The target is a lipoyl-binding domain-containing protein from Vagococcus acidifermentans.

Target sequence: MNDMKQQVTYPQLSQKSDKGMLVAWHKEVGQPVTAGEVLYEVETEKAVHQIESLYSGILAEVLKEEGEELTNGDILALIEEVVS

Starting nanobody, numbered sequentially along the chain: QVQLVESGGGSVQAGGSLRLSCAASGYTSRIRVYGWFRQAPGKEREGVAALRTFFRVTYYADSVKGRFTVSLDNAKNTVYLQMNSLKPEDTALYYCAASYRVSNEYFDEPNYDYWGQGTQVTVSA

Folding the sequences together gives this model.
């Protein structure tokens, strides 16, 4: 099996959501991520939300910085699934 | 790297109004939350109002709802607390506070990294 890169998108489940602002990353590029682990926080008008990763792998790339506005369809990061 | 300077405190009769100002300077572009806190003599400091800067959402302690209004002038980097219908129990030292991080707990003091020195508000019966 080959490594696969999965797109972390906003909103996570492809549903429309309110505008967001990226509050914090809970992982750094190069760090392992386990599905169900908090990956980042987003502020919406109503609240701050902790968003769990849907994927396990290595955080390969971060495409949005803390403080940036998030809109529907934004790709926030890439997770590289690793097959041992 | 953020300095906060409060002003606008003073003495006023019950039922009166005051407007506090908090001028922010330094690295202000990433401030995500401003808070107003107060401490009356012999009491613990308590949260009064908060403002999330990105969406301009405001929060108030129950004791001040409908009487106090927090607002932000981004052009001046100044947050205001308009205090109306003042009561003697509003007498306190009022502090401005700021954070680079937003959370769902707007009146938790450890969430605020920067604090002003305070401005005194005295409300006489």
């Amino acid at each position: 099996m080959n490594d696969m890169k999965q797109q972390v998108t906003y909103p996570q489940l492809s549903q429309k959501s309110d505008k967001g602002m990226l509050v914090a990353w809970h992982k750094e590029v190069g760090q392992p991520v386990t599905a169900g682990e908090v990956l980042y926080e987003v502020e919406t008008e109503k609240a701050v939300h902790q968003i769990e990763s849907l994927y396990s792998g290595i955080l390969a790339e971060v495409l949005k910085e803390e403080g940036e506005e998030l809109t529907n369809g934004d790709i926030l990061a890439l997770i590289e699934e690793v097959v041992s | 790297q953020v300095q906060l300077v409060e002003s606008g405190g003073g003495s006023v009769q019950a039922g009166g109004s005051l407007r506090l100002s908090c001028a922010a300077s330094g690295y202000t572009s990433r401030i995500r939350v401003y808070g107003w806190f107060r401490q009356a003599p012999g009491k613990e400091r308590e949260g009064v109002a908060a403002l999330r800067t990105f969406f301009r959402v405001t929060y108030y302690a129950d004791s001040v709802k409908g009487r106090f209004t927090v607002s932000l002038d981004n052009a001046k980097n100044t947050v205001y607390l308009q205090m109306n219908s003042l009561k003697p129990e509003d007498t306190a030292l009022y502090y401005c506070a700021a954070s680079y991080r937003v959370s769902n707990e707007y009146f938790d003091e450890p969430n605020y990294d920067y604090w002003g020195q305070g401005t005194q508000v005295t409300v006489s019966a």

Every structure here is computed, and every effect on binding is a prediction drawn from the modelled interface, not a measurement.

If R32K and V57F are made together in the nanobody, would you predict a stronger or a weaker binder?

Result: Much weaker, by prediction. In the starting design, R32 in CDR1 rests against the target's M21, and V57 in CDR2 against its E45. The mutant cannot be placed reliably on the target. Lysine's shorter reach or phenylalanine's bulk could be responsible, and the starting design remains the incumbent.

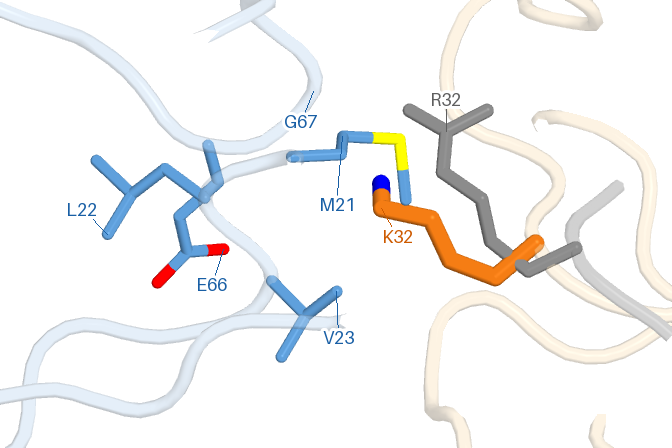
R32K near the target's M21, V23 and G67, with the old side chain gray, the new one orange and target residues blue. Each close-up shows one of several predicted models, with close polar atoms joined by dashes; only those that persist from model to model count as bonds in the text.

Would ordering F55Y be expected to give us a better binder than we have now?

Result: No, a worse one is predicted. F55 in CDR2 lies across the target's K19, G20, E43, T44 and E45. Tyrosine keeps the E43 to E45 stretch and hydrogen bonds to the K19 backbone, but gives up the close fit against K19 and G20. That fit seems to be worth more than the new bond.

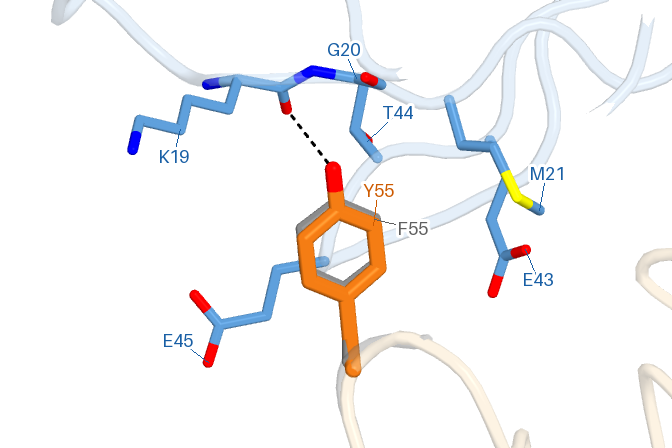
F55Y among the target's K19, G20, E43, T44 and E45.

Does predicted binding survive Y59W with N104G intact?

Result: No, it weakens sharply. Y59 in CDR2 only grazes the target's K46, while N104 in CDR3 sits against the target's V48 and hydrogen bonds to its backbone. No dependable complex emerges for the mutant. Losing the asparagine side chain is a plausible cause, though the larger tryptophan may contribute.

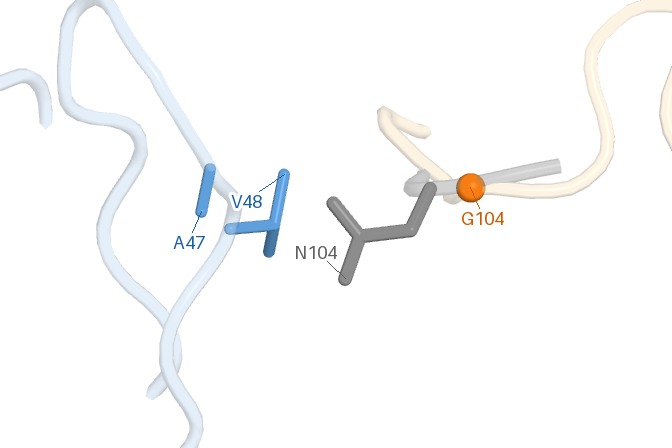
N104G beside the target's A47 and V48.

Could you check whether F55M gives the target a stronger predicted partner than the incumbent?

Result: No, a far weaker one. Where the binder's F55 spans the target's K19, G20 and E43 to E45, the methionine mutant finds no settled binding position. Both side chains are hydrophobic, so the site probably needs the flat, rigid ring as well.

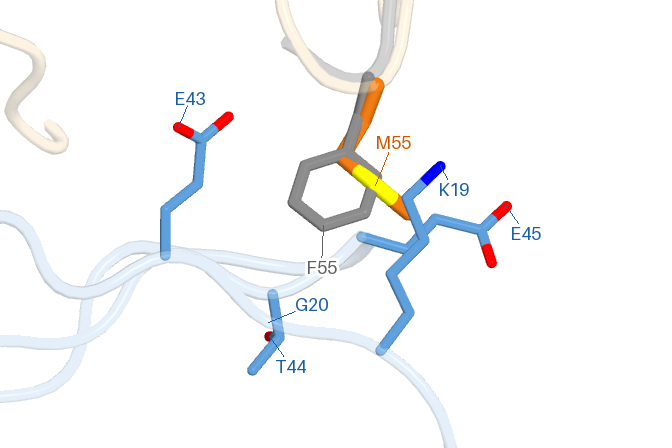
F55M with the target's K19, G20, E43, T44 and E45.

How would you classify predicted binding after R32K with V57I: increased, decreased or unchanged?

Result: Greatly decreased. With the complex too uncertain to read, we cannot follow what becomes of the contacts with the target's M21 and E45. Isoleucine is a mild replacement for valine, so suspicion falls on R32K, which both mutants of this pair share. Neither swap is tested alone, however.

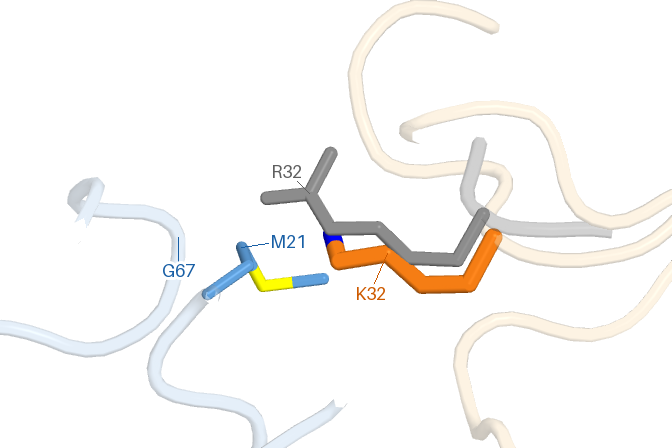
R32K near the target's M21 and G67.

If we make N104S, do you expect a stronger or a weaker binder?

Result: Weaker, the calculation says. The binder's N104 both touches the target's V48 and bonds to its backbone, and with serine the docking becomes uncertain. Serine is polar too, but may be too short to do both jobs.

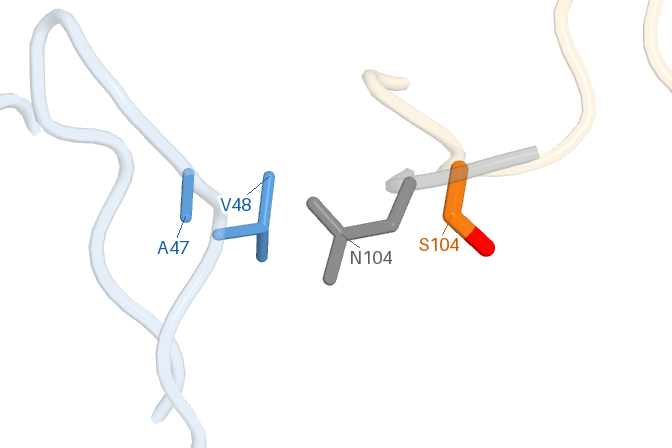
N104S next to the target's A47 and V48.

Would ordering F55Y together with N104Y be expected to buy us a better binder?

Result: No, the prediction is far worse. These swaps alter both the ring lying over the target's G20 and the hydrogen bond partner of its V48, and no trustworthy arrangement results. F55Y alone costs less, which suggests that a bulky ring at 104 adds to the damage.

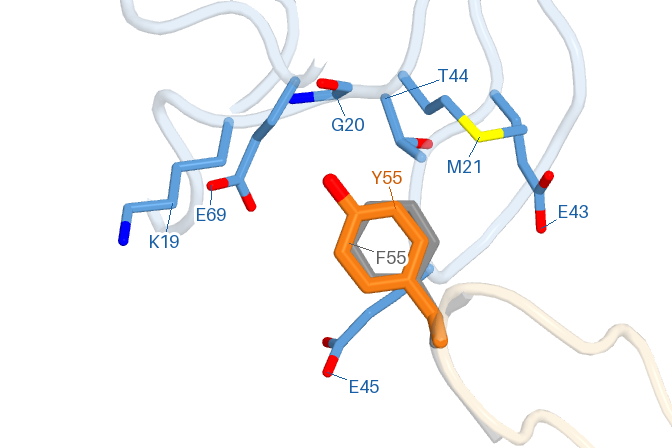
F55Y with the target's K19, G20 and E43 to E45.

Does binding, as modelled, come through V102P intact?

Result: Yes, and it improves. V102 in CDR3 nestles against the target's V23, E43 and V48, and proline keeps the same neighbours, so the contacts do not explain the gain. Proline may stiffen the loop in a suitable shape while still offering a compact nonpolar surface. This mutant becomes the incumbent, and V102P is carried forward.

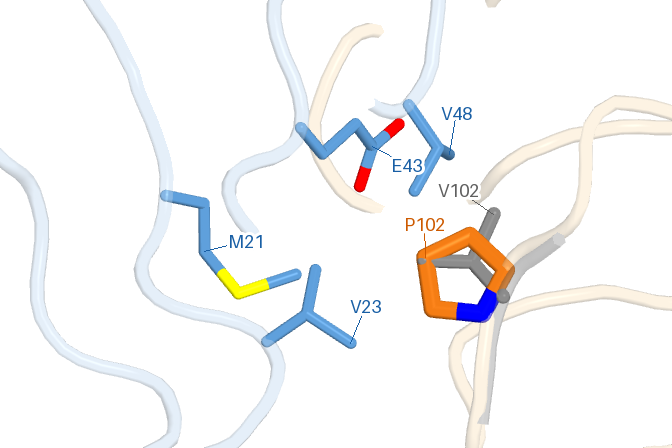
V102P against the target's V23, E43 and V48.

Is R52E predicted to give the target a stronger partner than the incumbent?

Result: No, a much weaker one. R52 in CDR2 leans on the target's E43, forms a salt bridge with it, and hydrogen bonds to the backbone of T44 and E45. The mutant has no convincing bound position. Glutamate cannot donate those bonds, and its negative charge is likely to be repelled by this acidic patch.

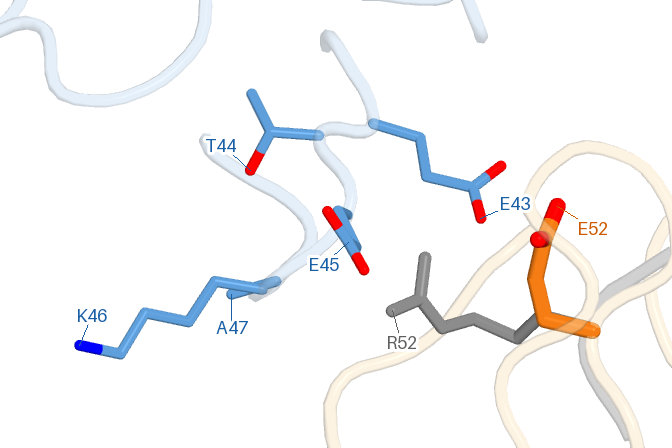
R52E, laid onto the earlier design's pose, beside the target's E43, T44 and E45.

With R101M and N104S together, is predicted binding increased, decreased or unchanged?

Result: Decreased, by a wide margin. In CDR3, R101 only brushes the target's V23 and A24, and methionine settles more closely against V23. Serine at 104, however, loses the backbone hydrogen bond to the target's V48 and keeps only faint contact. Since N104S is unfavorable alone, it probably explains at least part of the drop.

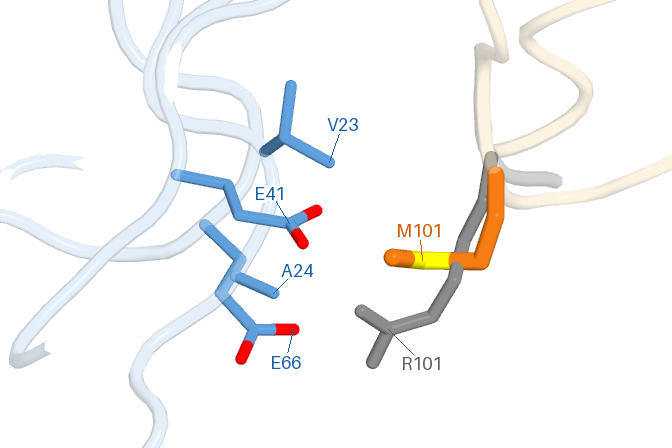
R101M near the target's V23, A24 and E41.

If R52N and F55S are combined, would you call the modelled binder stronger or weaker?

Result: Far weaker. Asparagine lacks the charge and reach that the binder's R52 brings to the target's E43, and serine cannot cover the surface beneath F55. The mutant's placement is unreliable, and we cannot divide the loss between the swaps.

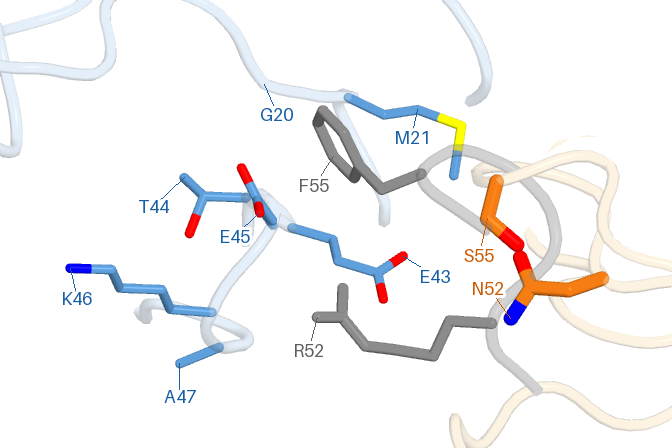
R52N and F55S with the target's G20, E43, T44 and E45.

Would an order for F54Y be expected to deliver a better binder?

Result: No, an equivalent one is predicted. F54 in CDR2 lies against the target's M21 and E69. Tyrosine stays on M21 and trades the close contact with E69 for a hydrogen bond, apparently an even exchange. The incumbent keeps F54.

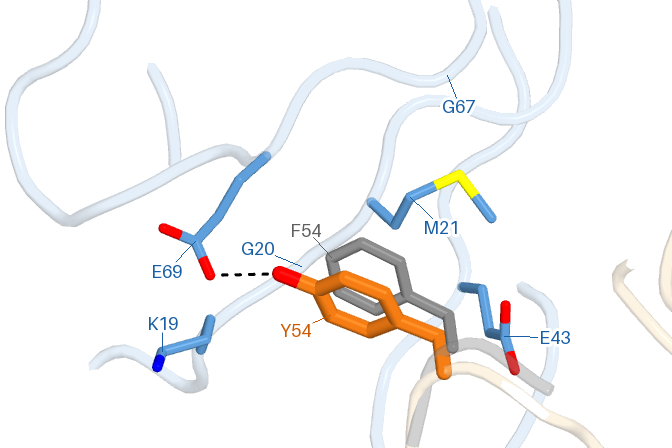
F54Y with the target's M21 and E69.

Does computed binding hold up under F54D?

Result: No, it falls steeply. The ring that covers the target's M21 is gone, and the mutant cannot be docked with any certainty. Aspartate would also bring a negative charge near the target's E69. Since tyrosine is tolerated, the position appears to want an uncharged ring.

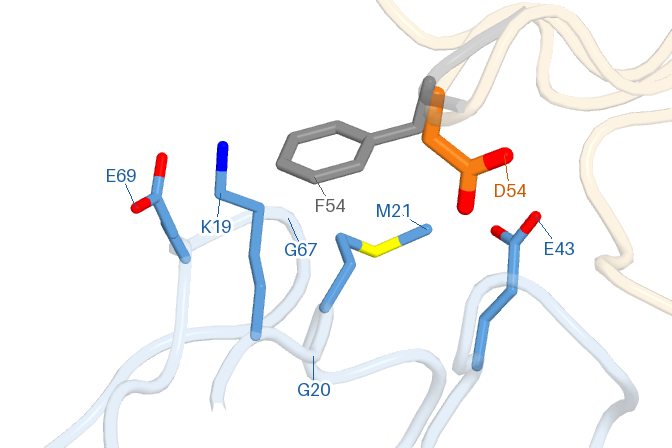
F54D, laid onto the earlier design's pose, near the target's M21 and E69.

Could you tell me whether S103M with Y106V makes a stronger predicted partner than the incumbent?

Result: Yes, a stronger one. In CDR3, position 103 only skims the target's V48 as either serine or methionine, and position 106 makes no lasting target contact before or after. These contacts do not account for the gain, which might come from loop shape, and neither swap can be credited alone. Both join V102P in the new incumbent.

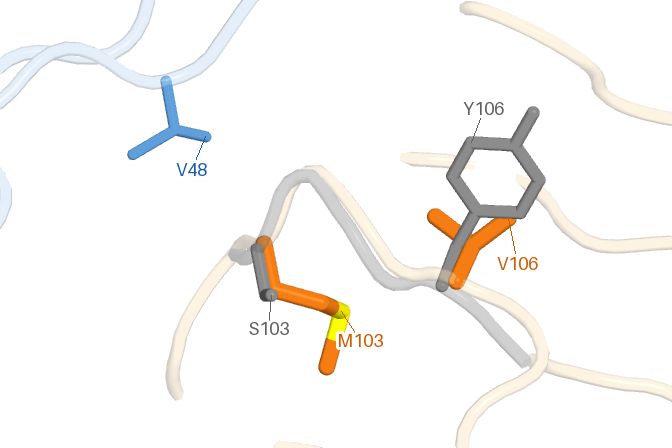
S103M and Y106V with the target's V48.

Would you class the predicted effect of R101L on binding as an increase, a decrease or no change?

Result: Essentially no change. In the present incumbent, R101 forms a salt bridge with the target's E41, whereas leucine makes only glancing contact with the target's V23. That bridge therefore seems to contribute little. The incumbent keeps R101.

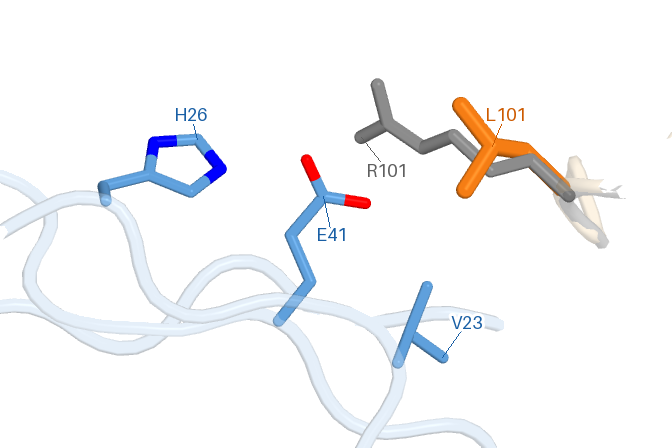
R101L near the target's V23, H26 and E41.

If P102A and M103G are made, do you predict a stronger or a weaker binder?

Result: Much weaker, by prediction. Alanine retains the target's V23 but loses E43 and V48, while glycine still just grazes V48. Over in CDR2, the binder's R52 loses its salt bridge to E43 and its backbone bonds to T44 and E45. A looser CDR3 may unsettle the wider interface, though the two swaps cannot be separated. The incumbent stands.

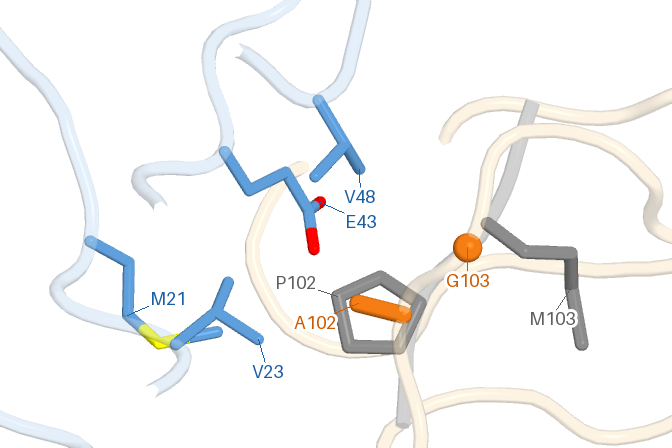
P102A and M103G with the target's V23, E43 and V48.

The best design overall carries V102P, S103M and Y106V. It is predicted to bind far better than the starting nanobody, with moderate confidence in its modelled interface.

Final sequence: QVQLVESGGGSVQAGGSLRLSCAASGYTSRIRVYGWFRQAPGKEREGVAALRTFFRVTYYADSVKGRFTVSLDNAKNTVYLQMNSLKPEDTALYYCAASYRPMNEVFDEPNYDYWGQGTQVTVSA

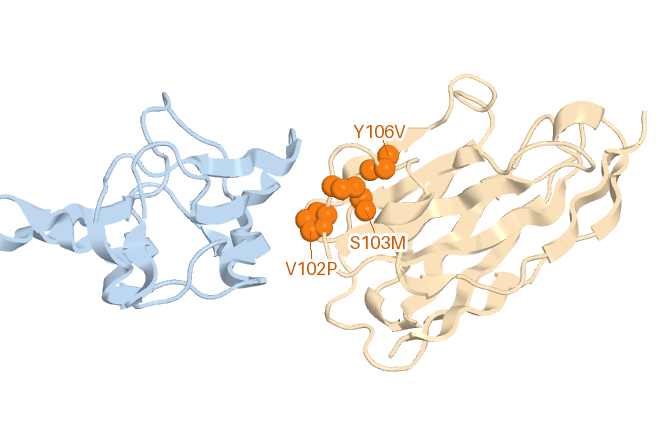
The whole final complex, with the target pale blue, the binder pale orange and the side chains that differ from the start as orange spheres.

So what does this target want from a binder? In CDR2, the predictions favor arginine at 52, pairing with the target's E43 and bonding to the backbone of T44 and E45. They favor phenylalanine at 55, spread over the target's K19, G20 and E43 to E45, and either phenylalanine or tyrosine at 54, against its M21 and E69.

In CDR3, they favor proline at 102, against the target's V23, E43 and V48, and asparagine at 104 for the V48 backbone. M103 and V106 are favored as a pair, for reasons the contacts leave open, while 101 accepts leucine about as well as arginine. The binder's R32 and V57, which meet the target's M21 and E45, are safest retained, although they are only ever changed together.

The predictions argue against acidic side chains at 52 or 54, tyrosine or methionine at 55, a shorter side chain at 104, and trimming 102 and 103 together to alanine and glycine.